The binder covers a mostly helical surface of an acyl-CoA thioester hydrolase from Betaproteobacteria, where two neighbouring helices and the loop between them lie beside a helix near the end of the chain. It is a nanobody of 119 residues, numbered sequentially rather than by an antibody scheme.

Target sequence: MPSVFTWNVRVYYEDTDAGGIVYHANYLKFFERARTEWLRATGIDHQALKQLHDAALVVKSISTDYHAPAKLDDTLKLTLSIEKLGRASIVFLQQAWCGDTLLNTARVKIGCVDAALRPRALPDALSNSLAASTRAN

Starting nanobody: EVQLVESGGGVVQPGGSLRLSCAASGSFSNVVNMAWYRQAPGKQRELVALIIRDGTTDSADSVKGRFTISRVNAKDTVYLQMNSLRPEDTALYYCYMAVKRDDTINYYWGQGTLVTVSS

This is the structural model for those sequences.
Amino acid sequence: MPSVFTWNVRVYYEDTDAGGIVYHANYLKFFERARTEWLRATGIDHQALKQLHDAALVVKSISTDYHAPAKLDDTLKLTLSIEKLGRASIVFLQQAWCGDTLLNTARVKIGCVDAALRPRALPDALSNSLAASTRAN
Amino acid sequence: EVQLVESGGGVVQPGGSLRLSCAASGSFSNVVNMAWYRQAPGKQRELVALIIRDGTTDSADSVKGRFTISRVNAKDTVYLQMNSLRPEDTALYYCYMAVKRDDTINYYWGQGTLVTVSS
């Protein structure tokens, strides 16, 4: 069974538009928070990558499908799993749920770069940890 | 309140060795990582080495091959073995633990132990 990471967010007034629903672009921010918290939970967060390897994770592409709206005070369950783990990239499957209702599905391709923004391999510590995590569930 | 207690710092000549240890005053149930940071005079605090739950370790290039981080299973204790010490390793060394509780991660810092490498 593939490992699925979850992170909950509350929709705040600032997240909604004049129509009273979450503005579509804000799902990208919610998904970014989930990815950051997922990475933090590995034990090798963004700061460790920068400090130890001068490495950063950057978004190469995002595709999203919007299925249903969310509104003020909704609690969204954000799910995240690794769809593909490459030498220098990660493809995430991310979804947002309100209760049993699927709101948004995204595929996010992440690349690893050095300080000069040139592509590089994922640091061994991170890639080994991610490979172990995808097998252990 | 749980506290982290470092020990093992001191004064040593270049080329010498020290072993730092850090223990939690209580018990943590879900430690995500343990780490050592250091801060030299006039510099920012920097990550030296980390060890995560599955035993994977990583360290800064400046200490790779000289410093080894390790932990003892069944205890919330982390060590830093420092070999071939250099004057630039002089710093206040801090123990750090990240502990997951429910939907959050809490961070704990020790008070620091001073390492002085004098030529």

All structures are computed, and every effect reported here is a judgement of a predicted interface rather than a measurement. Each variant is built on and compared with the parent, the best design up to that point. Swaps always refer to binder residues.

## Variant 1: positions 33 and 58

Asn33Leu+Asp58Ile replaces two polar residues. Asn33 in CDR1 hydrogen-bonds to the backbone of target Gly43, while Asp58 in CDR2 bonds to target His53 and rests against target Leu52 and Ala125. In summary, the pair is a large predicted setback. The variant cannot be placed reliably on the target. Neither new side chain can hydrogen-bond, which may matter, but their effects cannot be separated.

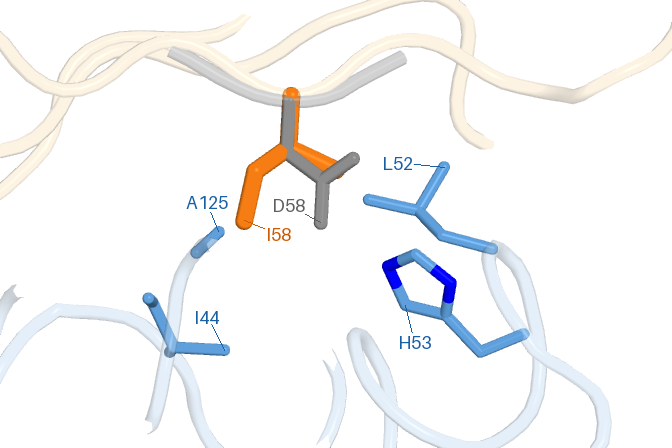
Asp58Ile is overlaid on the parent's pose near Ile44, Leu52, His53 and Ala125, with the old side chain gray, the new one orange and target residues blue. Only one of the repeated predictions is pictured each time, with dashes for its possible hydrogen bonds; a bond that most other predictions lack is treated as absent in the text.

## Variant 2: position 52

Ile52Leu alters a CDR2 residue lying against target Gly43 and Ile44. Taken on its own, it appears to disfavor predicted binding strongly. No dependable binding arrangement emerges, and the contacts do not explain so large a response to moving one methyl branch.

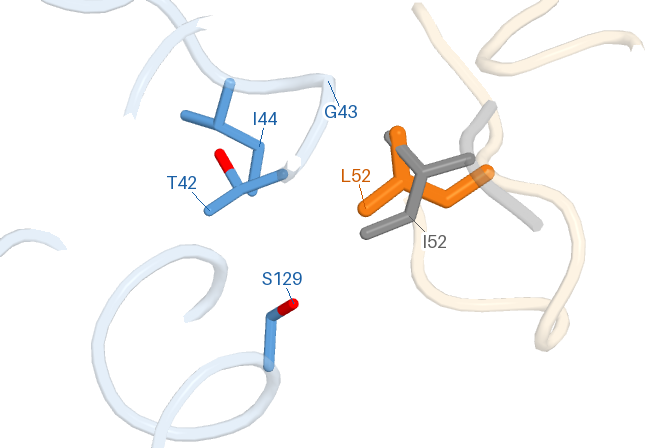
Ile52Leu is shown with target Thr42, Gly43, Ile44 and Ser129.

## Variant 3: position 104

Thr104Arg adds positive charge at a CDR3 position with no consistent target contact. It probably improves binding in the prediction, and the variant becomes the parent. The arginine makes no lasting contact either, so the gain has no visible explanation at the interface.

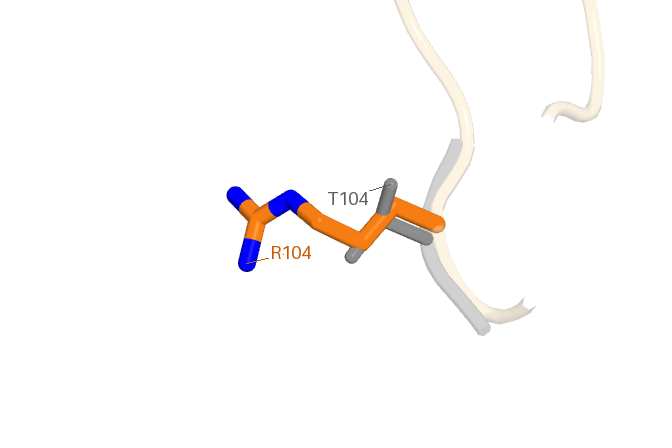
Thr104Arg is shown, with no target residue near enough to draw.

## Variant 4: positions 56, 58 and 100

In Thr56Ser+Asp58Gln+Lys100Leu, the original Thr56 touches target Ala125, Asp58 bonds to target His53, and Lys100 has no regular partner. With these swaps, predicted affinity falls sharply. The binder's placement becomes uncertain. Glutamine is longer than aspartate and uncharged, so a poorer fit beside His53 is plausible, although the other swaps may contribute.

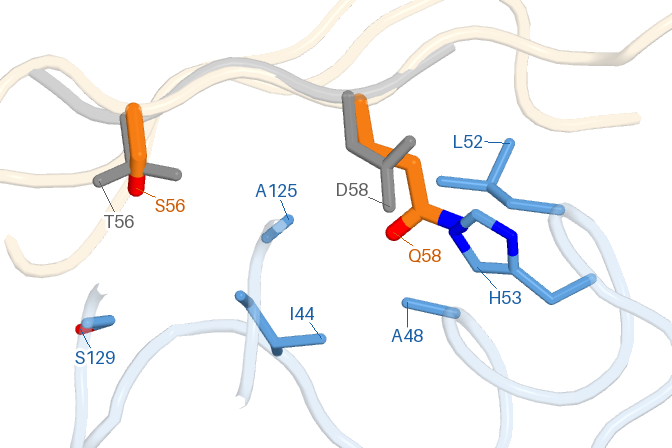
Asp58Gln and Thr56Ser are overlaid on the parent's pose near target Leu52, His53, Ala125 and Ser129.

## Variant 5: positions 52, 103 and 107

Ile52Leu+Asp103Asn+Tyr107Asp changes the isoleucine beside target Gly43 and Ile44, an aspartate grazing target Trp7, and a tyrosine hydrogen-bonded to target Arg40. The computed call is that binding is flat, and the parent stays.

The leucine keeps both contacts, so it can be accommodated here. Asn103 brushes target Trp7 and Asn8, and Asp107 forms a salt bridge with Arg40, but binder Asp54 loses a hydrogen bond to target Ser129. Gains and losses may cancel.

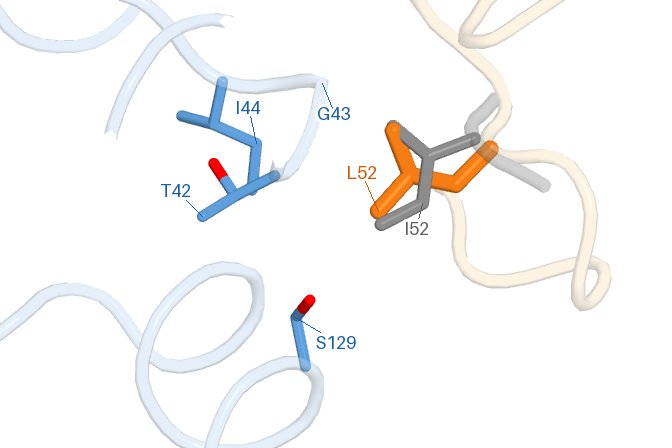
Ile52Leu is shown beside target Thr42, Gly43, Ile44 and Ser129.

## Variant 6: positions 98, 103 and 106

Ala98Arg+Asp103Asn+Asn106Asp lies wholly in CDR3, where Ala98 and Asn106 have no stable contacts and Asp103 only skims target Trp7. Checked in silico, it looks like an upgrade, and all three swaps are carried forward.

Arg98 forms a salt bridge with target Asp45, lies against target Arg40 and hydrogen-bonds to its backbone. Asn103 settles against target Trp7 and Asn8, bonding to the latter's backbone, while Asp106 stays unengaged. Binder Lys100 now reaches target Phe5, and binder Ile105 reaches target Trp7 and Ala41. The wider grip of the loop probably explains the gain, though no single swap can be credited.

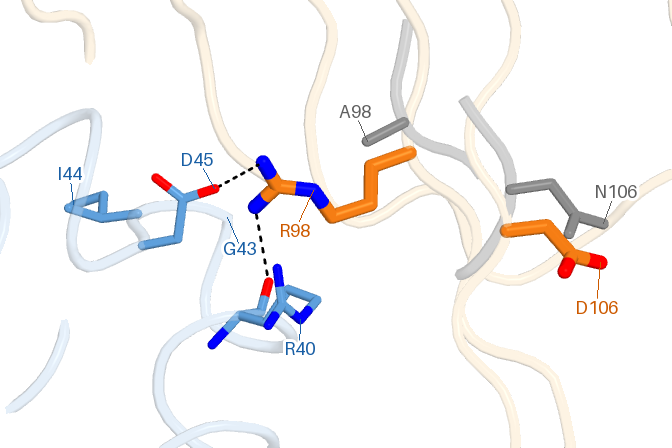
Ala98Arg and Asn106Asp are shown with target Arg40, Gly43, Ile44 and Asp45.

## Variant 7: position 102

Asp102Glu lengthens a CDR3 side chain that has no persistent partner on the target. In summary, it is a neutral change in predicted binding and is not kept. Glutamate preserves the charge and also finds no partner, which presumably leaves the interface much as it was.

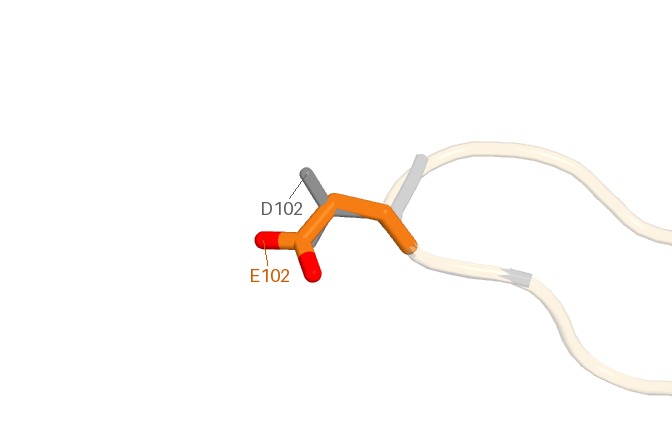
Asp102Glu is shown, with no target residue close enough to include.

## Variant 8: positions 56 and 107

Thr56Ile+Tyr107Asp replaces the threonine against target Ala125 and a tyrosine that, in the current parent, no longer holds the target. Taken together, the swaps appear to favor predicted binding, and both enter the parent.

Ile56 spreads across target Ala125, Asn128 and Ser129, and Asp107 forms a salt bridge with target Arg40. Binder Arg98 trades its packing against Arg40 for a bond to the backbone of target Ile44, with its charge now near that of Arg40. Binder Ile52 loses touch with Ile44. Greater nonpolar coverage of the helix and an acid beside Arg40 could each help.

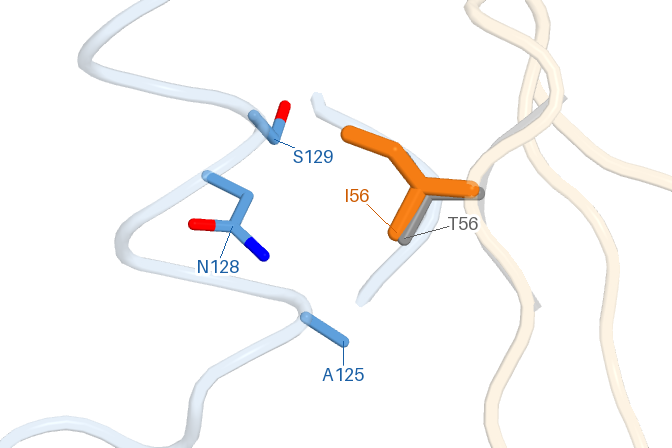
Thr56Ile is shown against target Ala125, Asn128 and Ser129.

## Variant 9: positions 52, 53 and 100

In Ile52Leu+Arg53Ser+Lys100Ala, the original Ile52 touches target Gly43, Arg53 grazes target Met1 and Ala41, and Lys100 lies on target Phe5 and Ala41. The set probably makes no difference to predicted binding and is not adopted.

The leucine adds contact with target Ile44, while both shortened side chains let go of the target. Binder Arg98 returns to packing against target Arg40 and loses its bond to Ile44. The contacts of Arg53 and Lys100 seem dispensable in this setting.

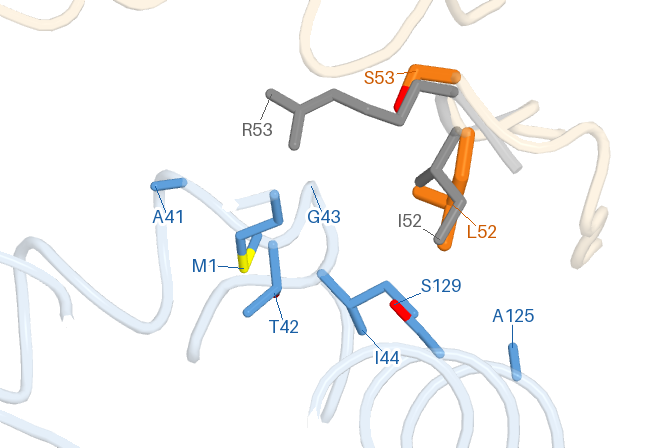
Ile52Leu and Arg53Ser are shown with target Met1, Ala41, Gly43 and Ile44.

## Variant 10: positions 50, 104 and 107

Leu50Val+Arg104Asp+Asp107Val affects a CDR2 leucine resting on target Leu52, an arginine skimming target Trp7, and the aspartate paired with target Arg40. Through these swaps, modelled affinity falls, and the parent is retained.

Val50 only grazes target Gly43 and Leu52, Asp104 still skims Trp7, and Val107 cannot sustain the salt bridge. Binder Arg98 also loses its bond to target Ile44. Looser packing, the missing ion pair and the charge reversal at 104 are all possible causes.

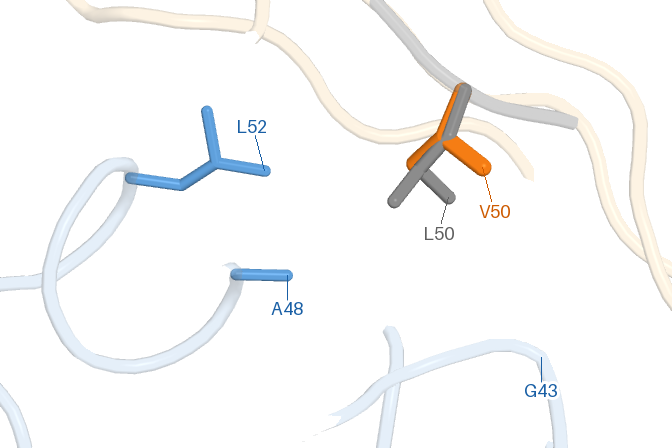
Leu50Val is shown with target Gly43, Ala48 and Leu52.

## Variant 11: positions 57 and 58

Thr57Phe+Asp58Trp puts aromatic rings in place of a threonine lightly touching target Ala125 and the aspartate bonded to target His53. The computed call is that binding is far down.

Phe57 finds no partner. Trp58 contacts target Ile44, Leu52, His53 and Ala125 but lacks the hydrogen bond. Binder Ile56 loses target Ala125 and Asn128, and framework Leu47 loses its backbone bond to target Gln51. The added bulk may push neighbouring residues off the surface.

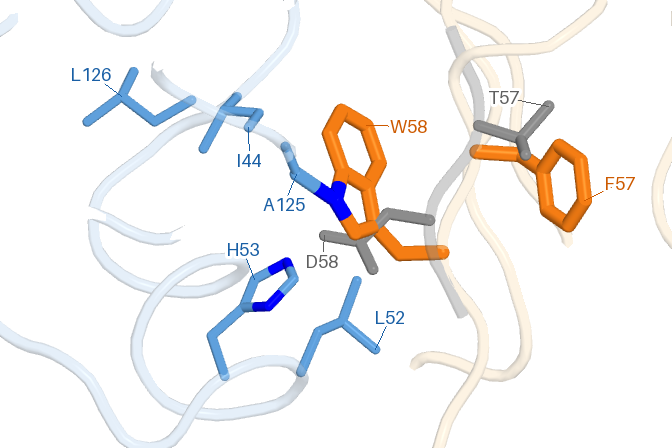
Asp58Trp and Thr57Phe are shown with target Ile44, Leu52, His53, Ala125 and Leu126.

## Variant 12: positions 52 and 53

Ile52Leu+Arg53Ser changes the isoleucine on target Gly43 and the arginine at the fringe of target Met1 and Ala41. Checked in silico, it looks like a wash, leaving the parent in place. The leucine adds target Ile44, the serine is disengaged, and binder Arg98 shifts as in variant 9. The matching outcomes suggest that Lys100, retained here, contributes little.

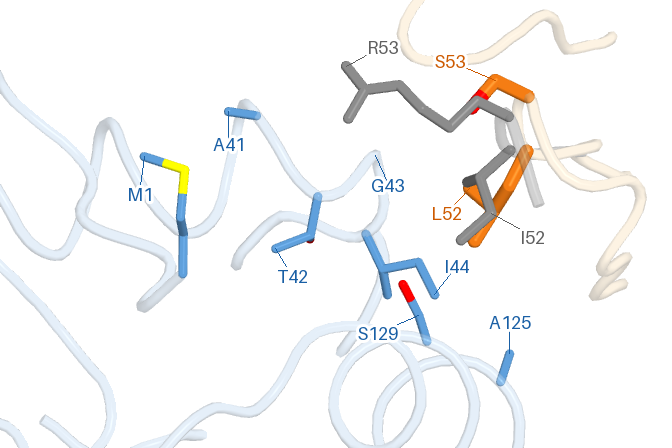
Ile52Leu and Arg53Ser are shown near target Met1, Ala41, Gly43 and Ile44.

## Variant 13: position 33

Asn33Val replaces the amide that bonds to the backbone of target Gly43. In summary, the predicted change is neutral, and it is not kept.

Valine still sits against Gly43, whose backbone now bonds to binder Arg98, perhaps in compensation. Arg98 also regains packing against target Arg40, and binder Ile52 reaches target Ser129. This turns suspicion in variant 1 toward Asp58Ile, although that variant had leucine at 33 and a parent without Arg98.

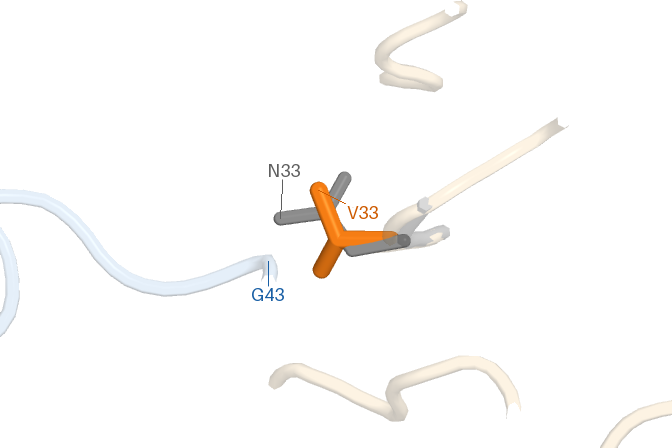
Asn33Val is shown beside target Gly43.

## Variant 14: position 52

Ile52Leu is made alone in the current parent, where the isoleucine touches target Gly43. Taken on its own, it appears neutral for predicted binding, and isoleucine stays. Leucine adds target Ile44, while binder Arg98 exchanges its bond to that residue for packing against target Arg40. The contrast with variant 2 suggests that tolerance of this swap depends on the rest of the binder.

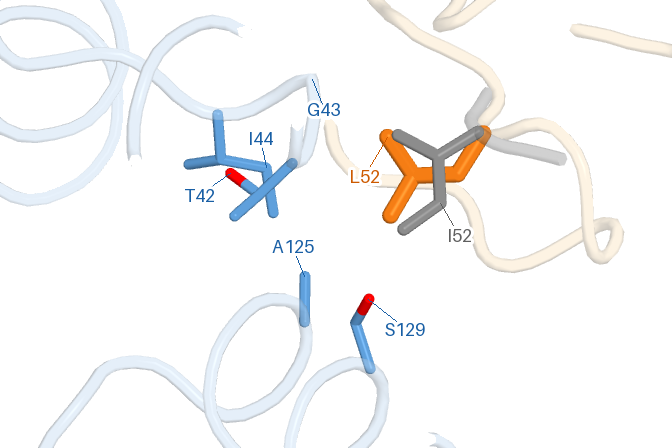
Ile52Leu is shown with target Gly43, Ile44, Ala125 and Ser129.

## Variant 15: position 58

Asp58Thr replaces the aspartate that contacts target Leu52, His53 and Ala125. It probably impairs binding in the model and is set aside.

Threonine keeps a hydrogen bond to His53 and touches the other two residues, but no longer nestles against the histidine. Binder Arg98 loses its bond to target Ile44, as it also does in neutral variants. A hydrogen bond alone thus seems insufficient at 58, where aspartate's charge or shape probably matters too.

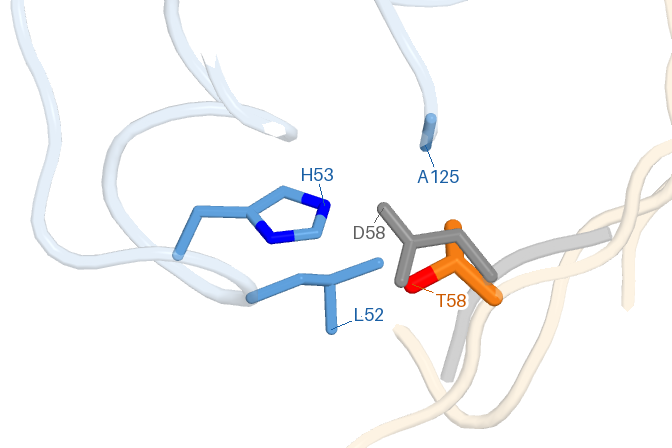
Asp58Thr is shown with target Leu52, His53 and Ala125.

## Variant 16: position 102

Asp102Glu is made in the current parent, where Asp102 still has no regular target contact. With this swap, predicted affinity holds steady, and the parent is unchanged. Glutamate again remains unengaged, consistent with a position outside the interface.

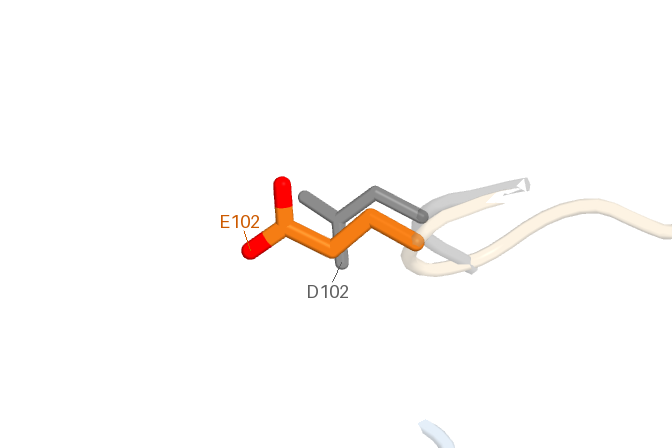
Asp102Glu is shown, with no target residue within drawing range.

## The resulting design

The best design is variant 8, which carries Thr56Ile+Ala98Arg+Asp103Asn+Thr104Arg+Asn106Asp+Tyr107Asp. Its predicted binding is far better than that of the starting nanobody, and its interface is modelled with confidence.

Final sequence: EVQLVESGGGVVQPGGSLRLSCAASGSFSNVVNMAWYRQAPGKQRELVALIIRDGITDSADSVKGRFTISRVNAKDTVYLQMNSLRPEDTALYYCYMRVKRDNRIDDYWGQGTLVTVSS

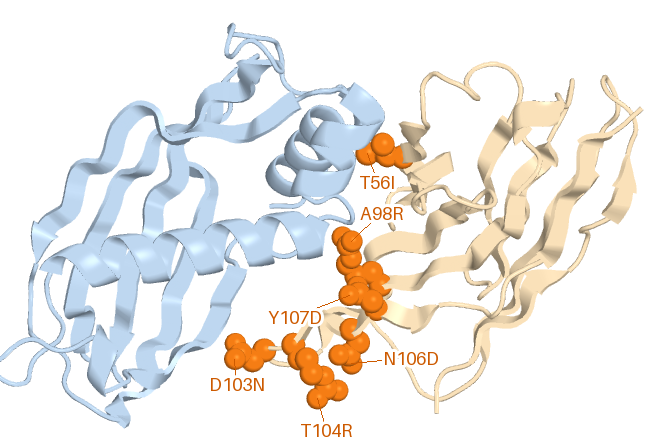
The whole final complex is shown with the target pale blue, the binder pale orange and the side chains that differ from the start as orange spheres.

## What the target wants

Around target Leu52 and His53, the predictions favor aspartate at binder position 58, since every variant replacing it fares worse. Leucines at binder positions 47 and 50 cover target Leu52, and isoleucine at 56 covers target Ala125, Asn128 and Ser129. Target Gly43 is met by binder Val32, asparagine or valine at 33, and isoleucine at 52, where leucine serves only in some backgrounds.

In CDR3, the predictions favor complementary charges: arginine at 98 for target Asp45 and aspartate at 107 for target Arg40. Binder Asn103 and Ile105 extend the interface to target Trp7, with the asparagine bonding to the backbone of target Asn8. The swaps at 56, 98, 103 and 107 gain only in combinations, so their individual worth is uncertain. Arginine at 104 is favored alone, without a clear structural reason, while positions 53, 100 and 102 tolerate the swaps tried.

The models argue against replacing Asp58, crowding positions 57 and 58 with aromatic rings, and shortening Leu50 while giving up Arg104 and the acid that faces target Arg40.